# Side-chain swaps in a minibinder against an MqsA family antitoxin

The starting design is a helical, 75-residue minibinder that lies mainly with its fourth and fifth helices against the target, a type II toxin–antitoxin system antitoxin of the MqsA family from Peptostreptococcaceae.

Target sequence: MSIEKRKIYCSKCNENVEYLIINEVKEEYKNVIVNVEQNIGICSQCKERLYVTELEEANLDRLYTKYRELTGIVSPKDIIEFREKYNISQRELVAILDWGKMTINRYERGSLPNQSHSEILKLIISNENYFREKVKDAYKMGRITEKIYNLNKS

Starting binder sequence: MTPSEFAKKFQKLINEAIKEGNEELLEKIRNLGDIEEIAEALKNASEKELEKIAQEIFKKLDPELFMELIELLKQ

This is the structural model for those sequences.
């Protein structure tokens, strides 16, 4: 079974065009040598780079996977496993940490945390006493219910 | 997701961010230009125009912002 290429709007040609796929290597990202493959769509007529959503998603997945591996940024898997270990939801975790409502959701779907958030997440994952203190503080400040506090106070 | 689908979901995302006061997201997309002007352009766009707008948005995205927007729009 073959997959037919769809036409993509090219701003330079001002029309929908067929596109070609070029394989490239992205050597560096945020001052880290990553050397990851990228599949780049280009206009078949004028060779202008086109952003093909499917290609860009795969390119970013490869980039972020490698970047996390090289830098130690906490991974979505690490966060998911942590929440499952303590049986808490994404909303409960952001409440414990006093973070934005969607922050853990974004990280679990592949967004890169900033350095501060990554270090906090790595610390709660590796240090149970630190996590327990965060839960305790969240309860004292009224951010979580007594039910959640008792489940995670142990 | 097609560029047209992206543009429609992007409009919804912008409108919700404005309504909810999501300053972190709004600041990250400020480099795309005037957010309210972009929202109005998307609101009135034909399907063909949405595809043009989506390609212009893709040209301005950095990898981090692109990943965040795509993941948010898949919800």
């Amino acid at each position: 079974m073959s997959i037919e290429k769809r036409k993509i709007y090219c701003s330079k040609c001002n029309e929908n065009v067929e596109y070609l796929i070029i394989n490239e290597v992205k050597e560096e990202y945020k001052n880290v040598i990553v050397n990851v493959e990228q599949n780049i769509g280009i206009c078949s007529q004028c060779k202008e780079r086109l952003y093909v959503t499917e290609l860009e998603e795969a390119n970013l997945d490869r980039l972020y996977t490698k970047y996390r591996e090289l830098t130690g940024i906490v991974s979505p898997k690490d966060i998911i496993e942590f929440r499952e270990k303590y049986n808490i939801s994404q909303r409960e975790l952001v409440a414990i940490l006093d973070w934005g409502k969607m922050t853990i959701n974004r990280y679990e779907r592949g967004s890169l945390p900033n350095q501060s958030h990554s270090e906090i997440l790595k610390l709660i994952i590796s240090n149970e006493n630190y996590f327990r203190e965060k839960v305790k503080d969240a309860y004292k400040m009224g951010r979580i219910t007594e039910k959640i506090y008792n489940l995670n106070k142990s | 997701m097609t560029p047209s689908e992206f543009a429609k979901k992007f409009q919804k995302l912008i409108n919700e961010a404005i309504k909810e006061g999501n300053e972190e997201l709004l600041e990250k997309i400020r480099n795309l230009g005037d957010i309210e002007e972009i929202a109005e352009a998307l609101k009135n766009a034909s399907e063909k125009e949405l595809e043009k707008i989506a390609q212009e948005i893709f040209k301005k995205l950095d990898p981090e912002l692109f990943m965040e927007l795509i993941e948010l729009l898949k919800q």

Binder helix 4 meets the target strands carrying Tyr9 and Tyr51. Helix 5 covers target Leu60 and Tyr64 and forms salt bridges with target Lys30, Glu57, Arg106 and Arg109. All structures here are predictions, and every change in binding is calculated from them rather than measured.

## Round 1: Phe58Gly

Binder Phe58, in helix 4, rests against target Tyr51. Swapping it for glycine reduces predicted binding. The variant cannot be placed reliably, but losing the ring and loosening the helix are both plausible causes.

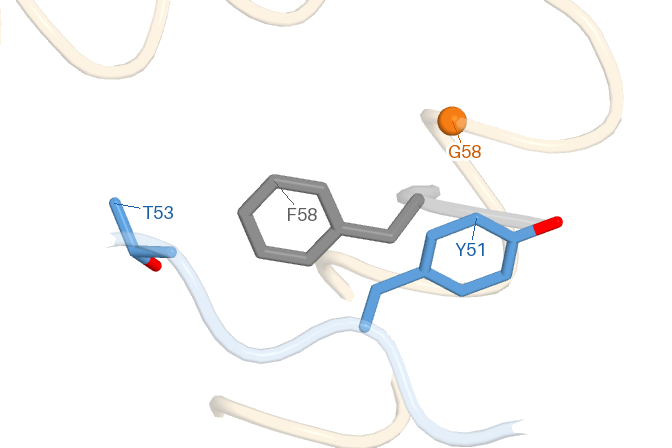
Phe58Gly laid onto the earlier pose near target Tyr51 and Thr53, with the old side chain gray, the new residue orange and target residues blue. The close-ups each come from a single predicted structure, whose polar contacts are dashed; the text follows the consensus of the predictions, so the two can differ.

## Round 2: Gln55Ala

On the same binder helix, Gln55 hydrogen-bonds to the backbone of target Tyr51. Alanine is disfavored by the calculation. No dependable pose emerges, though a methyl group's inability to make that bond may explain the loss.

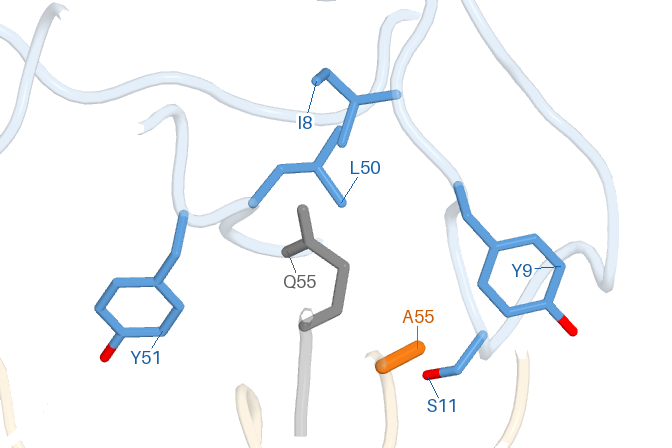
Gln55Ala beside target Tyr9, Leu50 and Tyr51.

## Round 3: Pro3Asn

Binder Pro3, in helix 1, has no consistent contact with the target. The asparagine variant is predicted to bind more tightly and becomes the best design so far. Asn3 hydrogen-bonds to the backbone of target Tyr51 and Thr53, and to the Thr53 side chain. An amide can both donate and accept hydrogen bonds, which probably suits this exposed backbone.

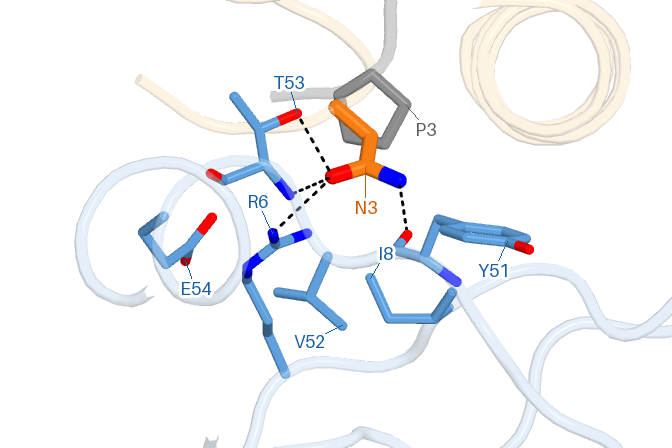
Pro3Asn beside target Tyr51, Val52 and Thr53.

## Round 4: Gln55Phe

Binder Gln55, which now leans on target Tyr51 as well as bonding to its backbone, is swapped for phenylalanine. The predicted effect is strongly negative, and the pose is uncertain. Since neither a small nor a large nonpolar residue substitutes, the glutamine's hydrogen bond seems to matter.

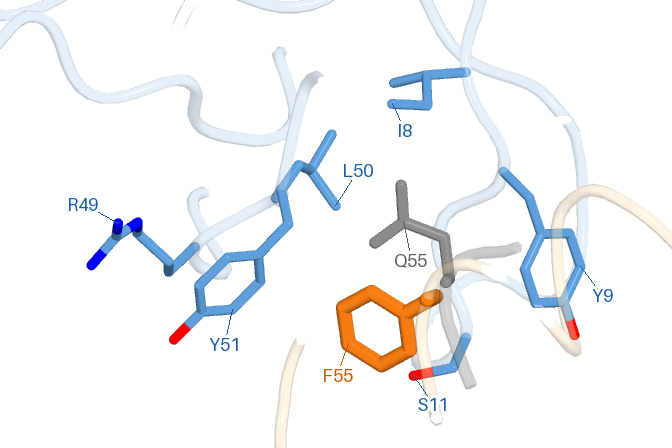
Gln55Phe near target Tyr9, Ser11 and Tyr51.

## Round 5: Gln75Asn

The binder's C-terminal Gln75 only grazes target Arg109. Shortening it to asparagine improves predicted binding, and the swap is kept. Asn75 has no lasting partner, while binder Pro63 gains contact with target Tyr29 and binder Met67 with target Gly110. The local contacts do not explain the gain.

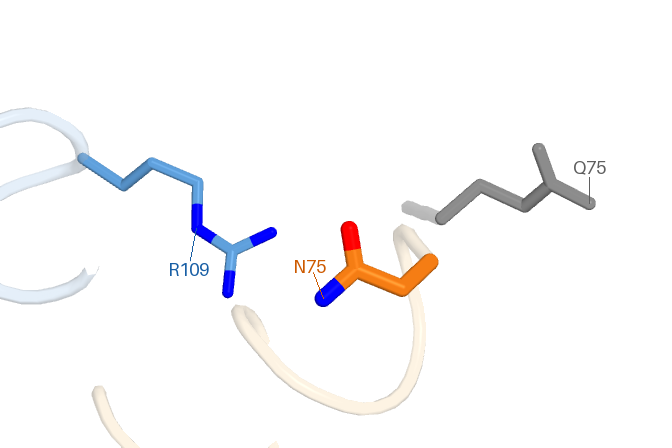
Gln75Asn near target Arg109.

## Round 6: Asn22Asp

Binder Asn22 sits in the loop after helix 1, without a regular target partner. Aspartate is favored by the calculation and carried forward. It lies against target Met102 and forms a salt bridge with target Arg106, so charge pairing is the likely benefit. The binder also shifts, bringing its Met1 to target Glu57 and drawing its Lys48 and Glu51 off target Tyr9.

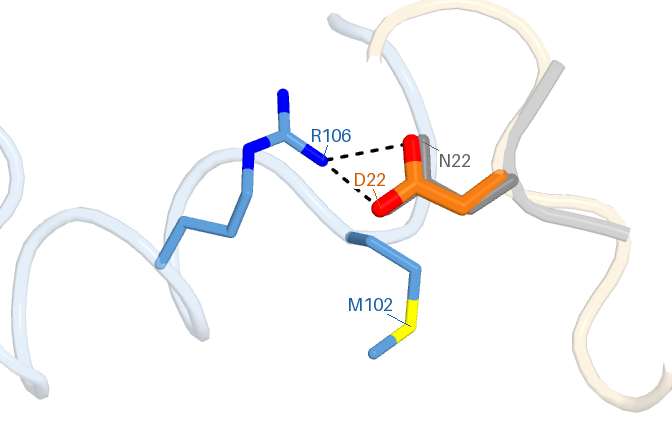
Asn22Asp near target Met102 and Arg106, with the old binder laid onto the new pose.

## Round 7: Glu24Lys

In helix 2, binder Glu24 hydrogen-bonds to target Thr103 and pairs with target Arg106. With lysine here, the design is predicted to bind more weakly. Both contacts disappear, as might be expected when a positive side chain replaces an arginine's acidic partner.

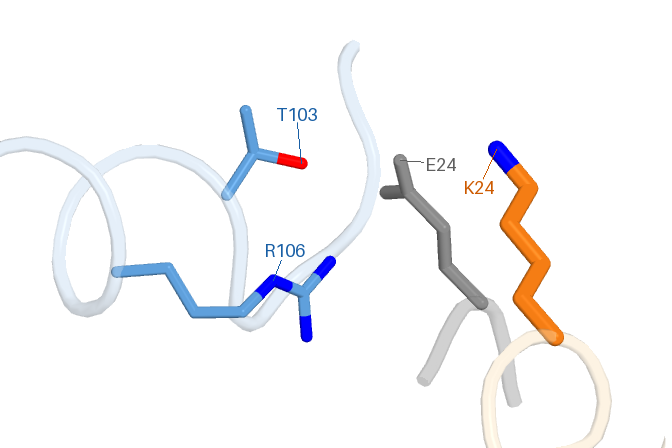
Glu24Lys near target Thr103 and Arg106.

## Round 8: Glu64Arg

Binder Glu64, in helix 5, touches and hydrogen-bonds to target Tyr29 and forms a salt bridge with target Lys30. Arginine greatly reduces predicted binding. It sits against Lys30, probably turning attraction into repulsion, and the bond to Tyr29 is lost.

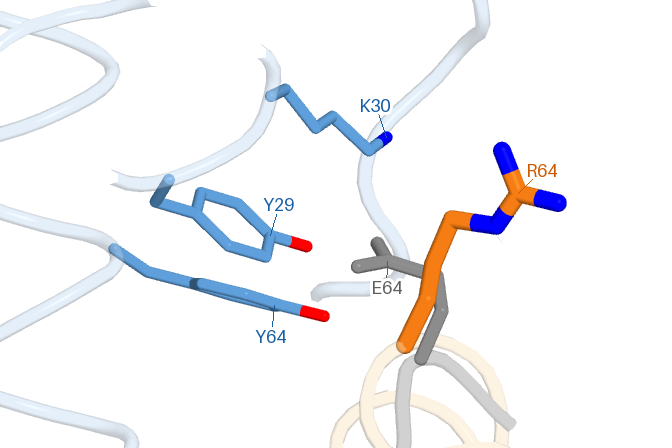
Glu64Arg beside target Tyr29, Lys30 and Tyr64.

## Round 9: Asn3Asp

Binder Asn3 touches target Ile8 and hydrogen-bonds to target Tyr51 and Thr53. The similarly sized aspartate is strongly disfavored by the calculation. It trades those contacts for a salt bridge with target Arg6. A carboxylate cannot donate hydrogen bonds to backbone carbonyls, and the new charge pair apparently does not compensate.

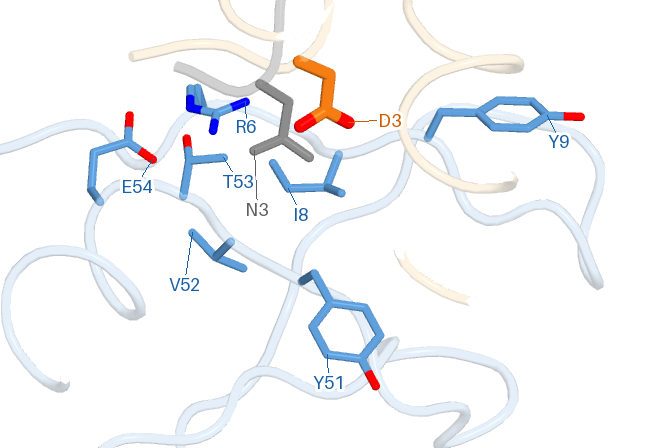
Asn3Asp among target Arg6, Ile8, Tyr51 and Thr53.

## Round 10: Glu20Arg and Glu51Ala

Binder Glu20, in helix 1, pairs with target Arg91 and touches target Met102, while binder Glu51, in helix 4, brushes target Ile8 and Tyr9. The predicted effect of the two swaps is negative. In a shifted pose, Arg20 keeps the Met102 contact but loses the salt bridge and approaches target Arg109, and Ala51 rests on Tyr9. Charge repulsion is plausible, although neither swap is tested alone.

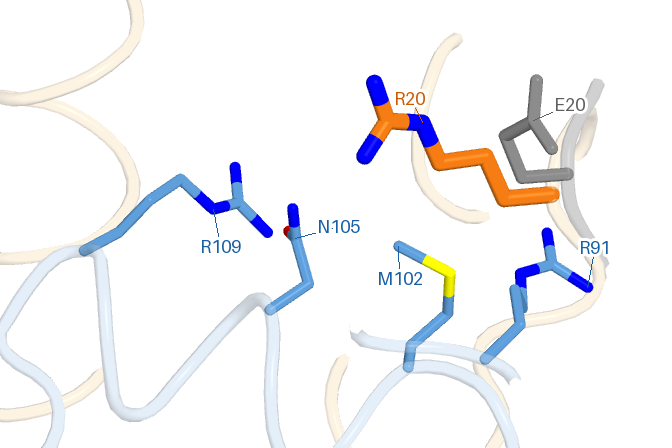
Glu20Arg near target Arg91, Met102 and Arg109.

## Round 11: Leu13Arg and Met67Tyr

Binder Leu13, in helix 1, scarcely reaches target Arg109, and binder Met67, in helix 5, lies against target Tyr29 and Leu60. The double variant is predicted to bind much more weakly. Arg13 finds no stable partner, whereas Tyr67 contacts target Leu60, Asp61, Tyr64 and Gly110 and hydrogen-bonds to Asp61. Binder Met1 loses contacts with target Thr53 and Glu57. Either the ring's bulk or the added positive charge could be responsible.

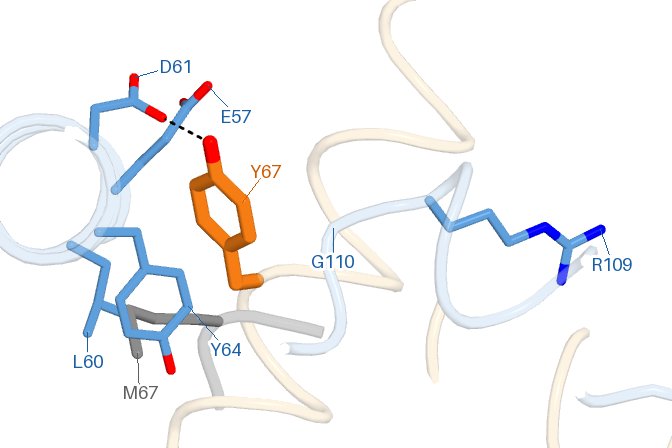
Met67Tyr near target Leu60, Asp61 and Tyr64, with the old binder laid onto the new pose.

## Round 12: Asp22Thr and Glu24Asp

Binder Asp22 and Glu24 both pair with target Arg106, and they contact target Met102 and Thr103, respectively. Swapping both sharply reduces predicted binding. Neither new residue holds a target contact. Threonine lacks the charge, and aspartate at 24 may lack the reach, but their shares of the loss cannot be separated.

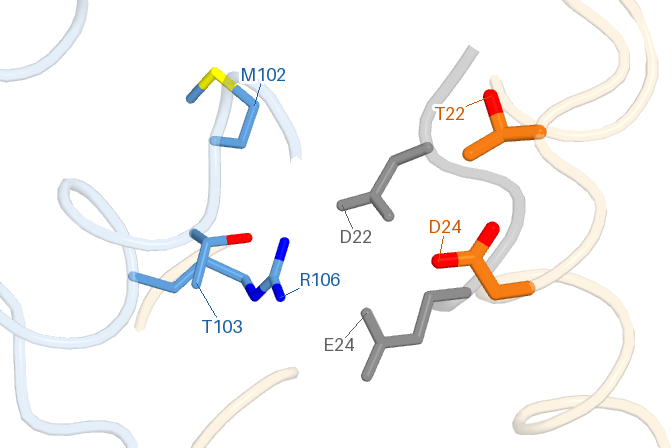
Asp22Thr and Glu24Asp near target Met102, Thr103 and Arg106.

## Round 13: Phe58Tyr

This swap adds a hydroxyl to binder Phe58, the ring against target Tyr51. The predicted effect is negative. Tyr58 keeps that contact, reaches target Glu56 and hydrogen-bonds to target Thr53, yet binder helix 5 loses packing against target Tyr29, Glu56 and Glu57. Accommodating the hydroxyl may disturb the neighboring helix's fit.

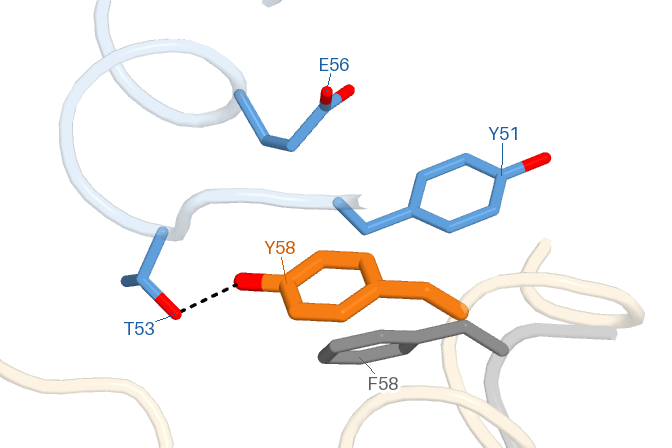
Phe58Tyr beside target Tyr51, Thr53 and Glu56.

## Round 14: Gly21Glu and Met67Asp

Binder loop residue Gly21 makes marginal contact with target Lys101, and binder Met67 rests on target Tyr29 and Leu60. Together the swaps improve predicted binding, and both enter the best design so far. Glu21 lies along Lys101 in a salt bridge, while Asp67 hydrogen-bonds to Tyr29 and touches target Leu60 and Tyr64. Binder Glu64 lets go of Tyr29, and binder Lys74 gains a salt bridge with target Asp61. The new polar pairings probably help, but neither swap can be credited alone.

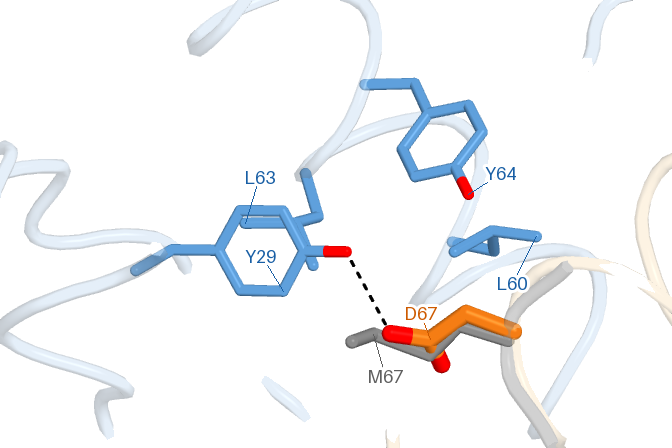
Met67Asp among target Tyr29, Leu60, Leu63 and Tyr64.

## Round 15: Glu71Asn

Binder Glu71, in helix 5, sits against target Tyr64 and Gly110. Predicted binding is essentially unchanged with asparagine, so glutamate stays. Asn71 keeps both contacts and bonds to the backbone of target Arg109, while binder Glu68 loses packing against target Ser111. These changes may offset one another.

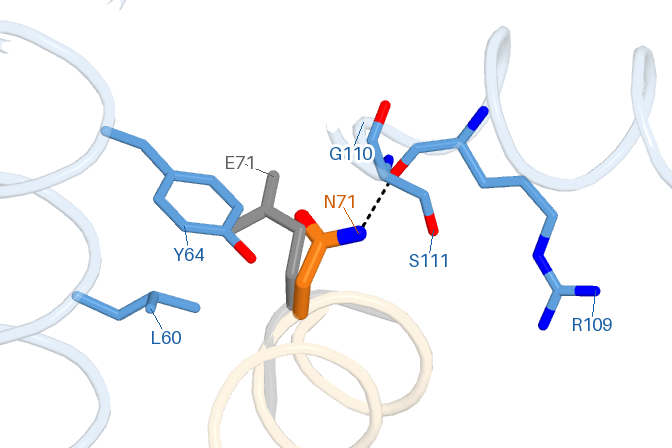
Glu71Asn near target Tyr64, Arg109 and Gly110.

## Round 16: Glu51Gln

Binder Glu51 only skims target Arg6, Ile8 and Tyr9. The predicted effect of glutamine is about neutral, and it is not adopted. Gln51 is similarly peripheral, brushing target Ile8, Tyr9 and Asn16, which suggests that the charge matters little here.

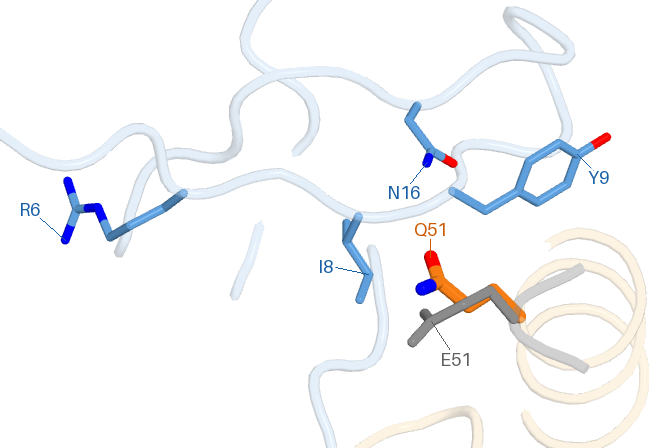
Glu51Gln near target Arg6, Ile8, Tyr9 and Asn16.

## The final design and what the target wants

The best design overall comes from round 14 and carries Pro3Asn, Gly21Glu, Asn22Asp, Met67Asp and Gln75Asn. It is predicted to bind much more tightly than the starting design, and its interface is modelled with confidence.

Final binder sequence: MTNSEFAKKFQKLINEAIKEEDEELLEKIRNLGDIEEIAEALKNASEKELEKIAQEIFKKLDPELFDELIELLKN

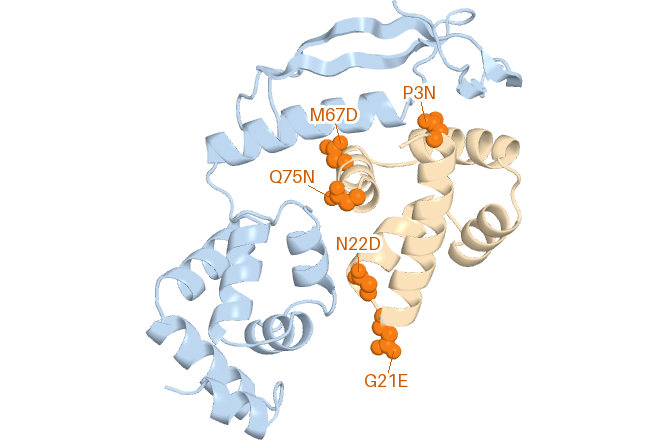
The final complex, with the target pale blue, the binder pale orange and side chains that differ from the start as orange spheres.

The predictions favor acidic residues at binder positions 20, 21, 22 and 24, facing target Arg91, Lys101 and Arg106, with the clearest evidence for Asp22 and Glu24. They also favor binder Glu64 opposite target Lys30. Around target Tyr51, they favor neutral amides at binder positions 3 and 55 to bond with the backbone, and phenylalanine at 58 for packing. Binder helix 5 covers target Leu60 and Tyr64, with aspartate at 67 favored at least alongside binder Glu21. Binder positions 51 and 71 tolerate the amides tried.

The calculations argue against positive charges facing the target's basic residues, against replacing the backbone-binding amides with acidic or nonpolar groups, and against removing or enlarging the binder's ring at 58. Extra contacts at one position do not ensure better predicted binding, particularly when others are lost elsewhere.